The target was the SUKH-4 immunity protein of a toxin-antitoxin system from Actinocrispum wychmicini.

Target sequence: MPVVTERLTAVMAAGLDELVADDHRIRLPTQAARRWDIPGHGQIALSRWGLPVDQLLVPGFQSETHPILVPNVAGENERRVIAPHQRLYVIGRWGRHESAAKIGAVAGDGRVLALWDSPLAVDDVHPDLAEHYRDLYRPAVEFVNSSVAQFVECCWRWRAAVEVLVADLEAYDPTWPTEAALAHCDLHESGKQIVMDQFRQIDPGIDGPATIWGETVLDELV

Starting minibinder sequence: MKRRRRLSEEEEELLLEIREALREYFPDNPKEQFKVMRKIFRPYRRIPDEEGFLEYLRSILEKLK

The two are predicted to dock like this:
Amino acid sequence: MPVVTERLTAVMAAGLDELVADDHRIRLPTQAARRWDIPGHGQIALSRWGLPVDQLLVPGFQSETHPILVPNVAGENERRVIAPHQRLYVIGRWGRHESAAKIGAVAGDGRVLALWDSPLAVDDVHPDLAEHYRDLYRPAVEFVNSSVAQFVECCWRWRAAVEVLVADLEAYDPTWPTEAALAHCDLHESGKQIVMDQFRQIDPGIDGPATIWGETVLDELV
Amino acid sequence: MKRRRRLSEEEEELLLEIREALREYFPDNPKEQFKVMRKIFRPYRRIPDEEGFLEYLRSILEKLK
Repeated sequence: MPVVTERLTAVMAAGLDELVADDHRIRLPTQAARRWDIPGHGQIALSRWGLPVDQLLVPGFQSETHPILVPNVAGENERRVIAPHQRLYVIGRWGRHESAAKIGAVAGDGRVLALWDSPLAVDDVHPDLAEHYRDLYRPAVEFVNSSVAQFVECCWRWRAAVEVLVADLEAYDPTWPTEAALAHCDLHESGKQIVMDQFRQIDPGIDGPATIWGETVLDELV
Repeated sequence: MKRRRRLSEEEEELLLEIREALREYFPDNPKEQFKVMRKIFRPYRRIPDEEGFLEYLRSILEKLK
């Protein structure tokens, strides 16, 4: 079994207590978490394990007890996901740049969504970035996870998986014959599929590469 | 995608040239070389036609020179 495959399998099977990094996390205090109108397993996940602070997720609980995020229900694609009167608790941001999506938990049901200020179309993208957004349309509201507990689990497992994947990127030897280099590429991509398969088992709502987690895991930067 | 057609001799030669160019472009940085190589190779899964893939590889090599 290849090292990258073995290590990713181990990360996906590990208990969350083994994966959590105390010095690189933010937790919602128990009293605040109990006030969130979400299923109890999500309240516990936020208070017990919290969320990793890494390159992807910037956690930050604004107004720790009130669902202050307002979704932009710009059209039919957003309406399929959320109603305009629904509000979300702030979890954080999906990146460090100003235009990064806000991540929120829907009050009432506990789904985790990514929110942008407005839908994104190719014509709205800066020309230097246009090839990265060749898909015509990106809604202002997108699914991330079916529950906060599943989101917490995916975030910690992804953080650990990134360490394995980065090490695998660094293991590439430029002096290899071409077939060996391409085999390494195939093994790296197969490792990402192990992560995607486990994320789908954790949360069947992660239904393919066009989801937020699909785009994250299958991104070429890792 | 589980199956990958075998690379032709010409495809292998172009990929080797591209890998050599990447070593010059990113000296002593195999991580960046590998990231870019993965991006270059990704369309292979969607371009099963050898002639189409050769044309693509030639265009990449020209940009790297």

Every structure and effect reported here came from a computer prediction of the interface, and none was measured.

The first mutant combined L7M and F34N. Put simply, the pair was predicted to make the binder stick less tightly than the starting design, which remained the baseline. Binder L7, in a loop, had only grazed target L182, whereas F34 in helix 2 had nestled among target L169, Y172, H184, C185 and H188. The mutant could not be placed reliably. Trading that ring for a small polar amide was the likelier cause, although the substitutions were not tested apart.

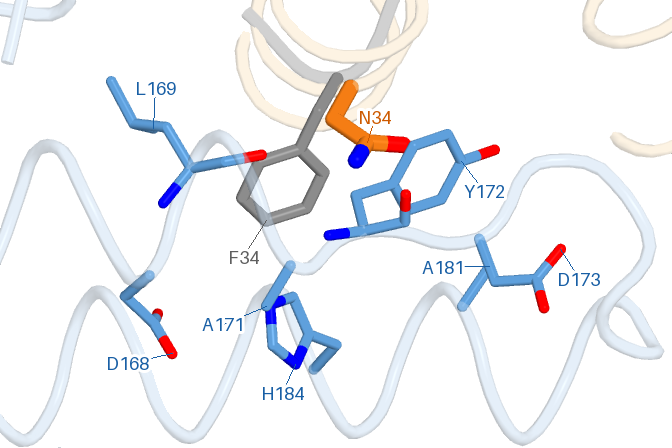
F34N laid onto the starting pose near target L169, Y172 and H184, with the old side chain gray, the new one orange and target residues blue. Here and below, any dashes link polar atoms that lie close in one sampled model; the discussion ignores those that don't recur across predictions.

For the mutant carrying L16E and F41Y, the predicted strength of binding grew. Binder position 16, in helix 1, brushed target T178 with either side chain. In helix 2, F41 had rested against target L182, and tyrosine kept that contact while also reaching C185. Binder L15 and R19 gained packing too, though P30 lost some. Broader coverage of the target may have helped, but neither substitution could be credited alone. Both entered the baseline.

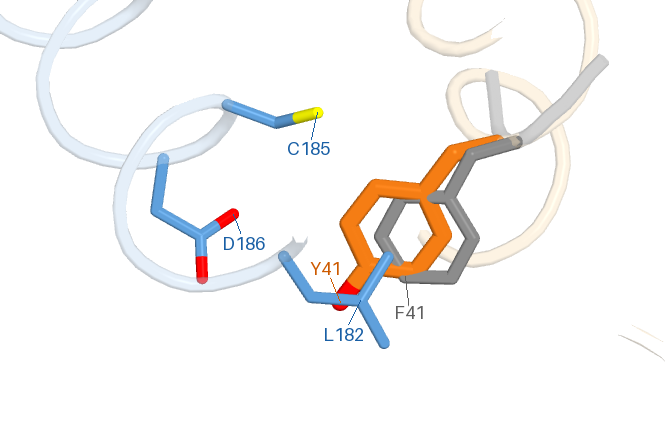
F41Y beside target L182, C185 and D186.

According to the prediction, the mutant with L7F and R23E bound far worse than the baseline, and it was dropped. Binder L7 had scarcely reached target L182, but R23 in helix 1 had lain against target P174 and hydrogen-bonded to its backbone. No dependable pose emerged for the mutant. Glutamate cannot replace arginine as a hydrogen-bond donor, which offered one explanation, though the added bulk at position 7 may also have mattered.

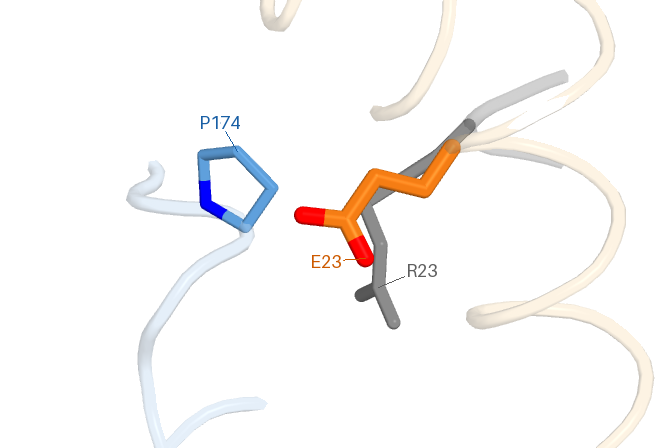
R23E beside target P174.

Modelled binding by the R38L mutant far surpassed that of the baseline. In binder helix 2, R38 had formed a salt bridge with target E189 and hydrogen bonds to the backbone of E220 and V222, but its positive charge sat close to target K192. Leucine gave up those polar interactions, kept the packing against target C185 and H188, and added packing against E189 and L221. Among other shifts, binder R4 gained a salt bridge with target E179. The site apparently valued a fitted hydrophobic group, free of charge repulsion, above the arginine's bonds. R38L was carried forward.

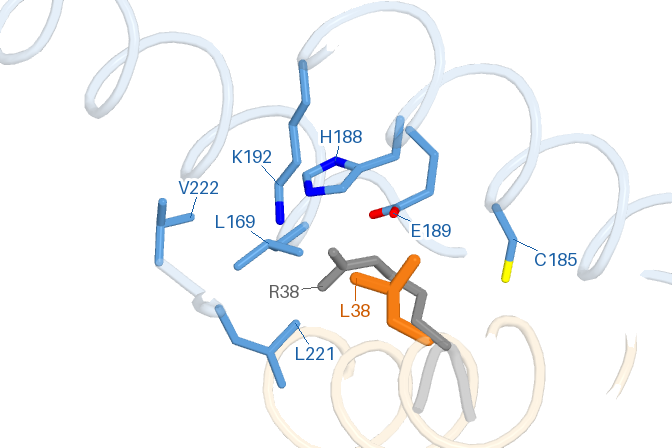
R38L among target C185, H188, E189, K192 and L221.

With E12N, computed binding persisted essentially unchanged, and the baseline stood. Binder E12, in helix 1, had no consistent partner in the baseline, and asparagine only skimmed target T178 and E179. The position seemed too peripheral for removal of its charge to count.

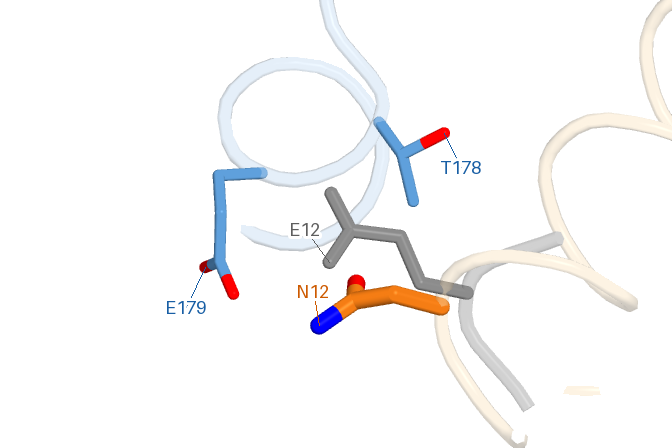
E12N near target T178 and E179.

In the F34Y mutant, predicted recognition of the target was far poorer than in the baseline. The binder's phenylalanine had been surrounded by target L169, Y172, H184, C185 and H188, and the tyrosine version yielded no trustworthy complex. Since only a hydroxyl had been added, the pocket probably lacked either room or a hydrogen-bond partner for it. A dislike of polar groups here also fitted the earlier mutant containing F34N. Phenylalanine stayed.

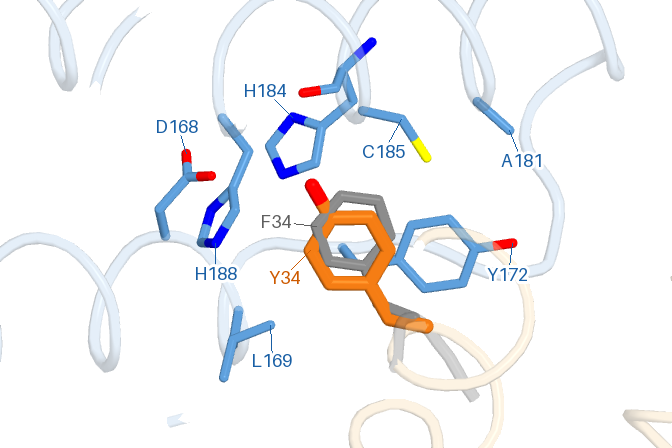
F34Y among target L169, Y172, H184, C185 and H188.

Put simply, K35R made the binder stick less tightly in the prediction, and it was not kept. Binder K35, in helix 2, had lain against both target L169 and L221. Arginine retained L169 and hydrogen-bonded to the backbone of target V222, but lost L221, while binder E12 came near the like charge of target E179. Lysine's value may therefore have lain in how its hydrocarbon stem fitted against the leucines.

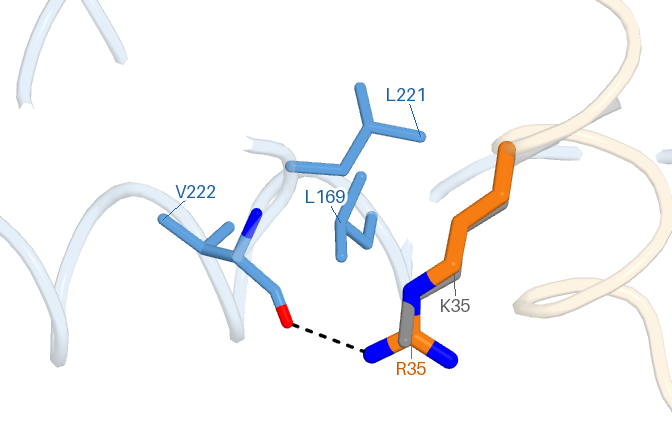
K35R near target L169, L221 and V222.

For the mutant pairing R23K with L38V, the computed strength of binding shrank, so the baseline held. Lysine at binder position 23 preserved both the packing and the backbone hydrogen bond with target P174. Valine at position 38 still touched target C185 and E189 but no longer reached H188 or L221. The shorter side chain was thus the more plausible cause, although the substitutions came together and several contacts elsewhere also shifted.

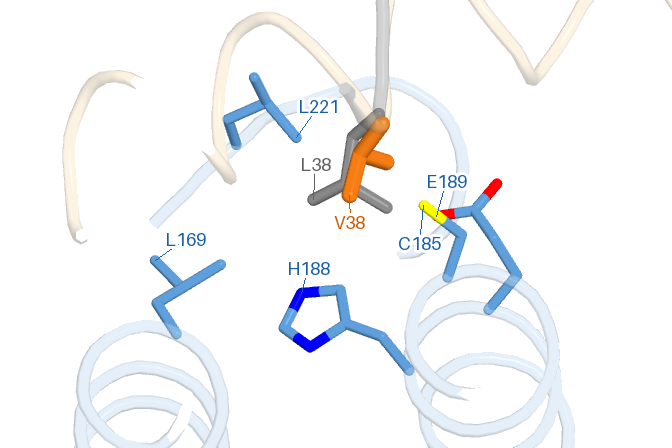
L38V among target C185, H188, E189 and L221.

According to the prediction, the Q33V mutant bound far worse than the baseline. Binder Q33, in helix 2, had leaned on target Y172 and P174, and with valine the binder's placement became uncertain. Valine is shorter and branches next to the backbone, so it may have failed to reach those rings or unsettled the helix. Glutamine was retained.

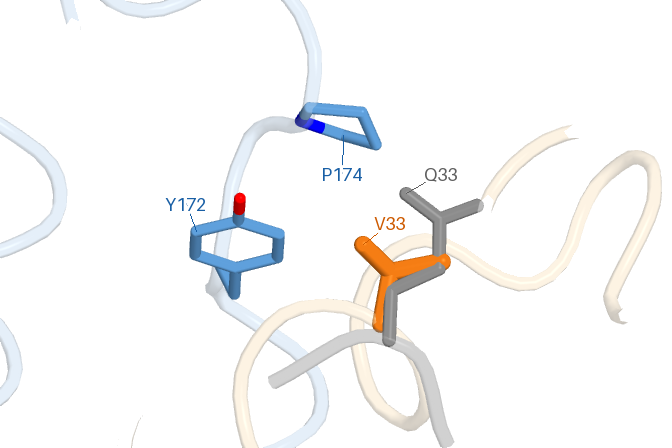
Q33V laid onto the baseline pose beside target Y172 and P174.

Expected binding by the K35W mutant trailed far behind that of the baseline, and it was discarded. Binder K35 had fitted against target L169 and L221, but no reliable arrangement was found with tryptophan. Taken with K35R, this suggested that the site suited a slender, flexible chain. Hydrophobic neighbours did not guarantee room for a large ring.

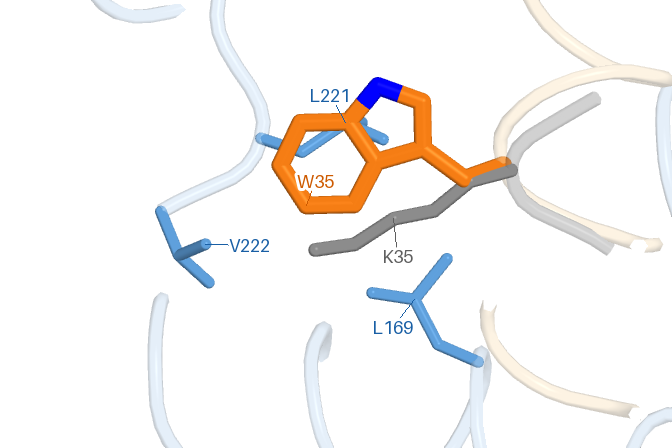
K35W near target L169, L221 and V222.

With M1E, predicted binding remained about level with the baseline, which was left as it was. The methionine in the binder's opening loop had made only glancing contact with target E189 and S190, and glutamate found no lasting partner. The salt bridge from binder R4 to target D186 disappeared, as did the contact of binder K35 with target L169, without evident cost.

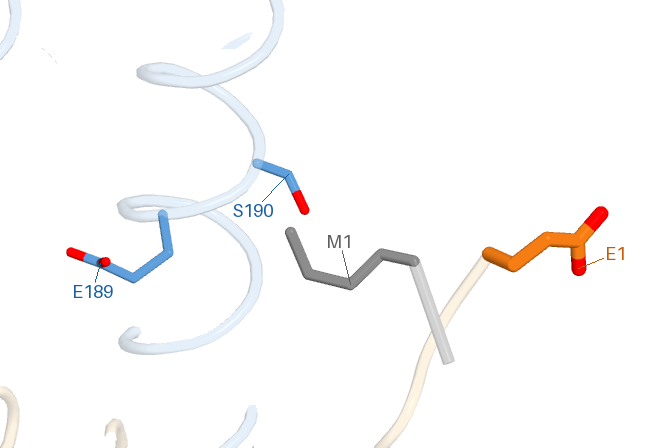
M1E near target E189 and S190.

In the mutant with L38W and Y44F, modelled recognition of the target was poorer than in the baseline, and neither substitution was kept. Like leucine, the binder's tryptophan touched target C185, H188 and L221, and it also reached K192 and hydrogen-bonded to E189. Further along helix 2, position 44 lost its faint contact with target L182. Binder R4 and L7 let go of target E179 and L182 respectively, while other contacts formed. The large ring may have shifted the binder's seating, but the contacts did not clearly explain the decline or assign it to either substitution.

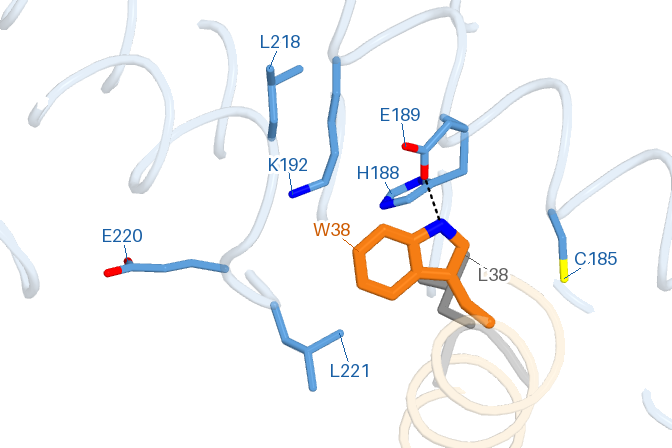
L38W among target C185, H188, E189, K192 and L221.

Put simply, R19H was predicted to make the binder stick far less tightly. From binder helix 1, R19 had hydrogen-bonded to target Y172 and the backbone of P174 and W176, while lying against T178 and A181. The histidine mutant had no well-defined position on the target. Its short ring presumably could not reproduce arginine's reach and spread of hydrogen-bond donors, and R19 stayed in the baseline.

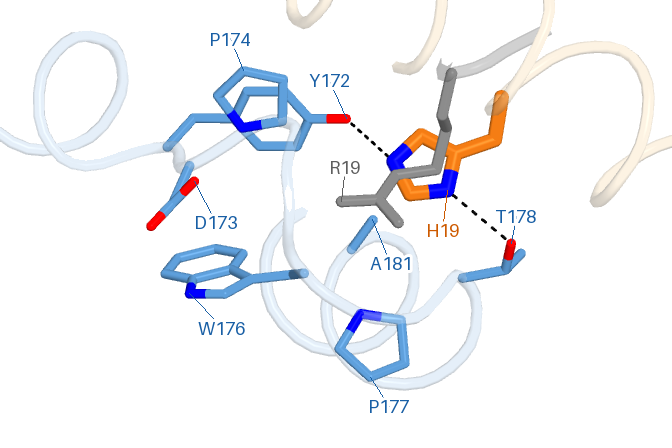
R19H near target Y172, P174, W176, T178 and A181.

For the mutant combining R23A and F34D, the expected strength of binding shrank sharply, and the pair was rejected. No credible complex was obtained. Alanine removed the binder side chain that had bonded to the backbone of target P174, while aspartate put a charge where a ring had sat against target L169 and Y172. Either could have been costly, and burying a charge seemed especially unfavorable given the result for F34Y.

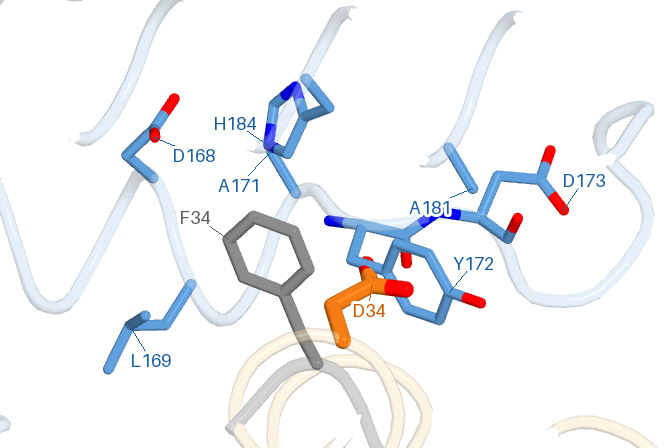
F34D laid onto the baseline pose near target D168, L169, Y172 and H184.

According to the prediction, the E20R mutant bound better than the baseline, and the substitution was adopted. Neither side chain at this position in binder helix 1 touched the target consistently. Elsewhere, binder R4 gained packing against target D186, and binder R19 regained a hydrogen bond to target T178. Replacing a negative charge with a positive one may have suited this acidic surface at a distance, but no direct contact explained the gain.

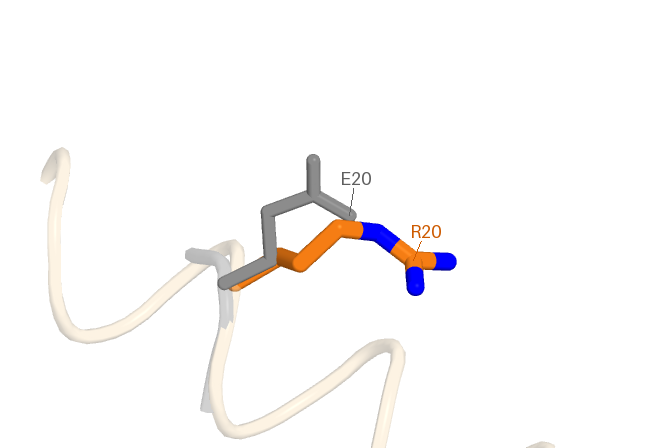
E20R on the binder, with no target residue close enough to be drawn.

The best design overall carried L16E, E20R, R38L and F41Y. It was predicted to bind far better than the starting design, and its interface was modelled with confidence.

Final sequence: MKRRRRLSEEEEELLEEIRRALREYFPDNPKEQFKVMLKIYRPYRRIPDEEGFLEYLRSILEKLK

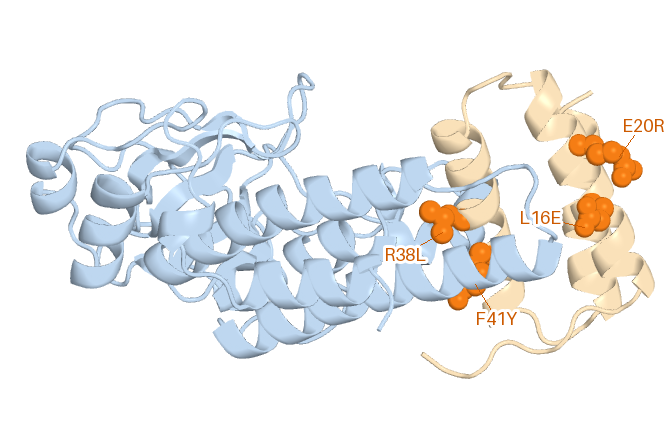
The whole final complex, with the target pale blue, the binder pale orange and the side chains that differ from the start as orange spheres.

Taken together, the predictions favored a closely fitted hydrophobic core on binder helix 2. Position 34 called for phenylalanine, set among target L169, Y172, H184, C185 and H188. Position 38 did best with leucine, which reached target H188 and L221 without bringing a positive charge near K192. Beside these, the binder was best served by glutamine at 33, against target Y172 and P174, and lysine at 35, against target L169 and L221.

Around that core, the predictions favored long hydrogen-bond donors on binder helix 1, facing the target loop around P174: arginine at 19, and probably arginine or lysine at 23. Arginine was also preferred to glutamate at 20. Binder E16 and Y41 were favored as a pair, and in the final model they hydrogen-bonded to target T178 and D186 respectively. Binder positions 1 and 12 tolerated the substitutions tried.

The changes to avoid, on the same computed evidence, were polar groups at binder position 34, valine at 33, bulkier side chains at 35, histidine at 19 and arginine at 38. Valine or tryptophan at 38 and loss of the donor at 23 also looked unfavorable, although each was tested only alongside another substitution.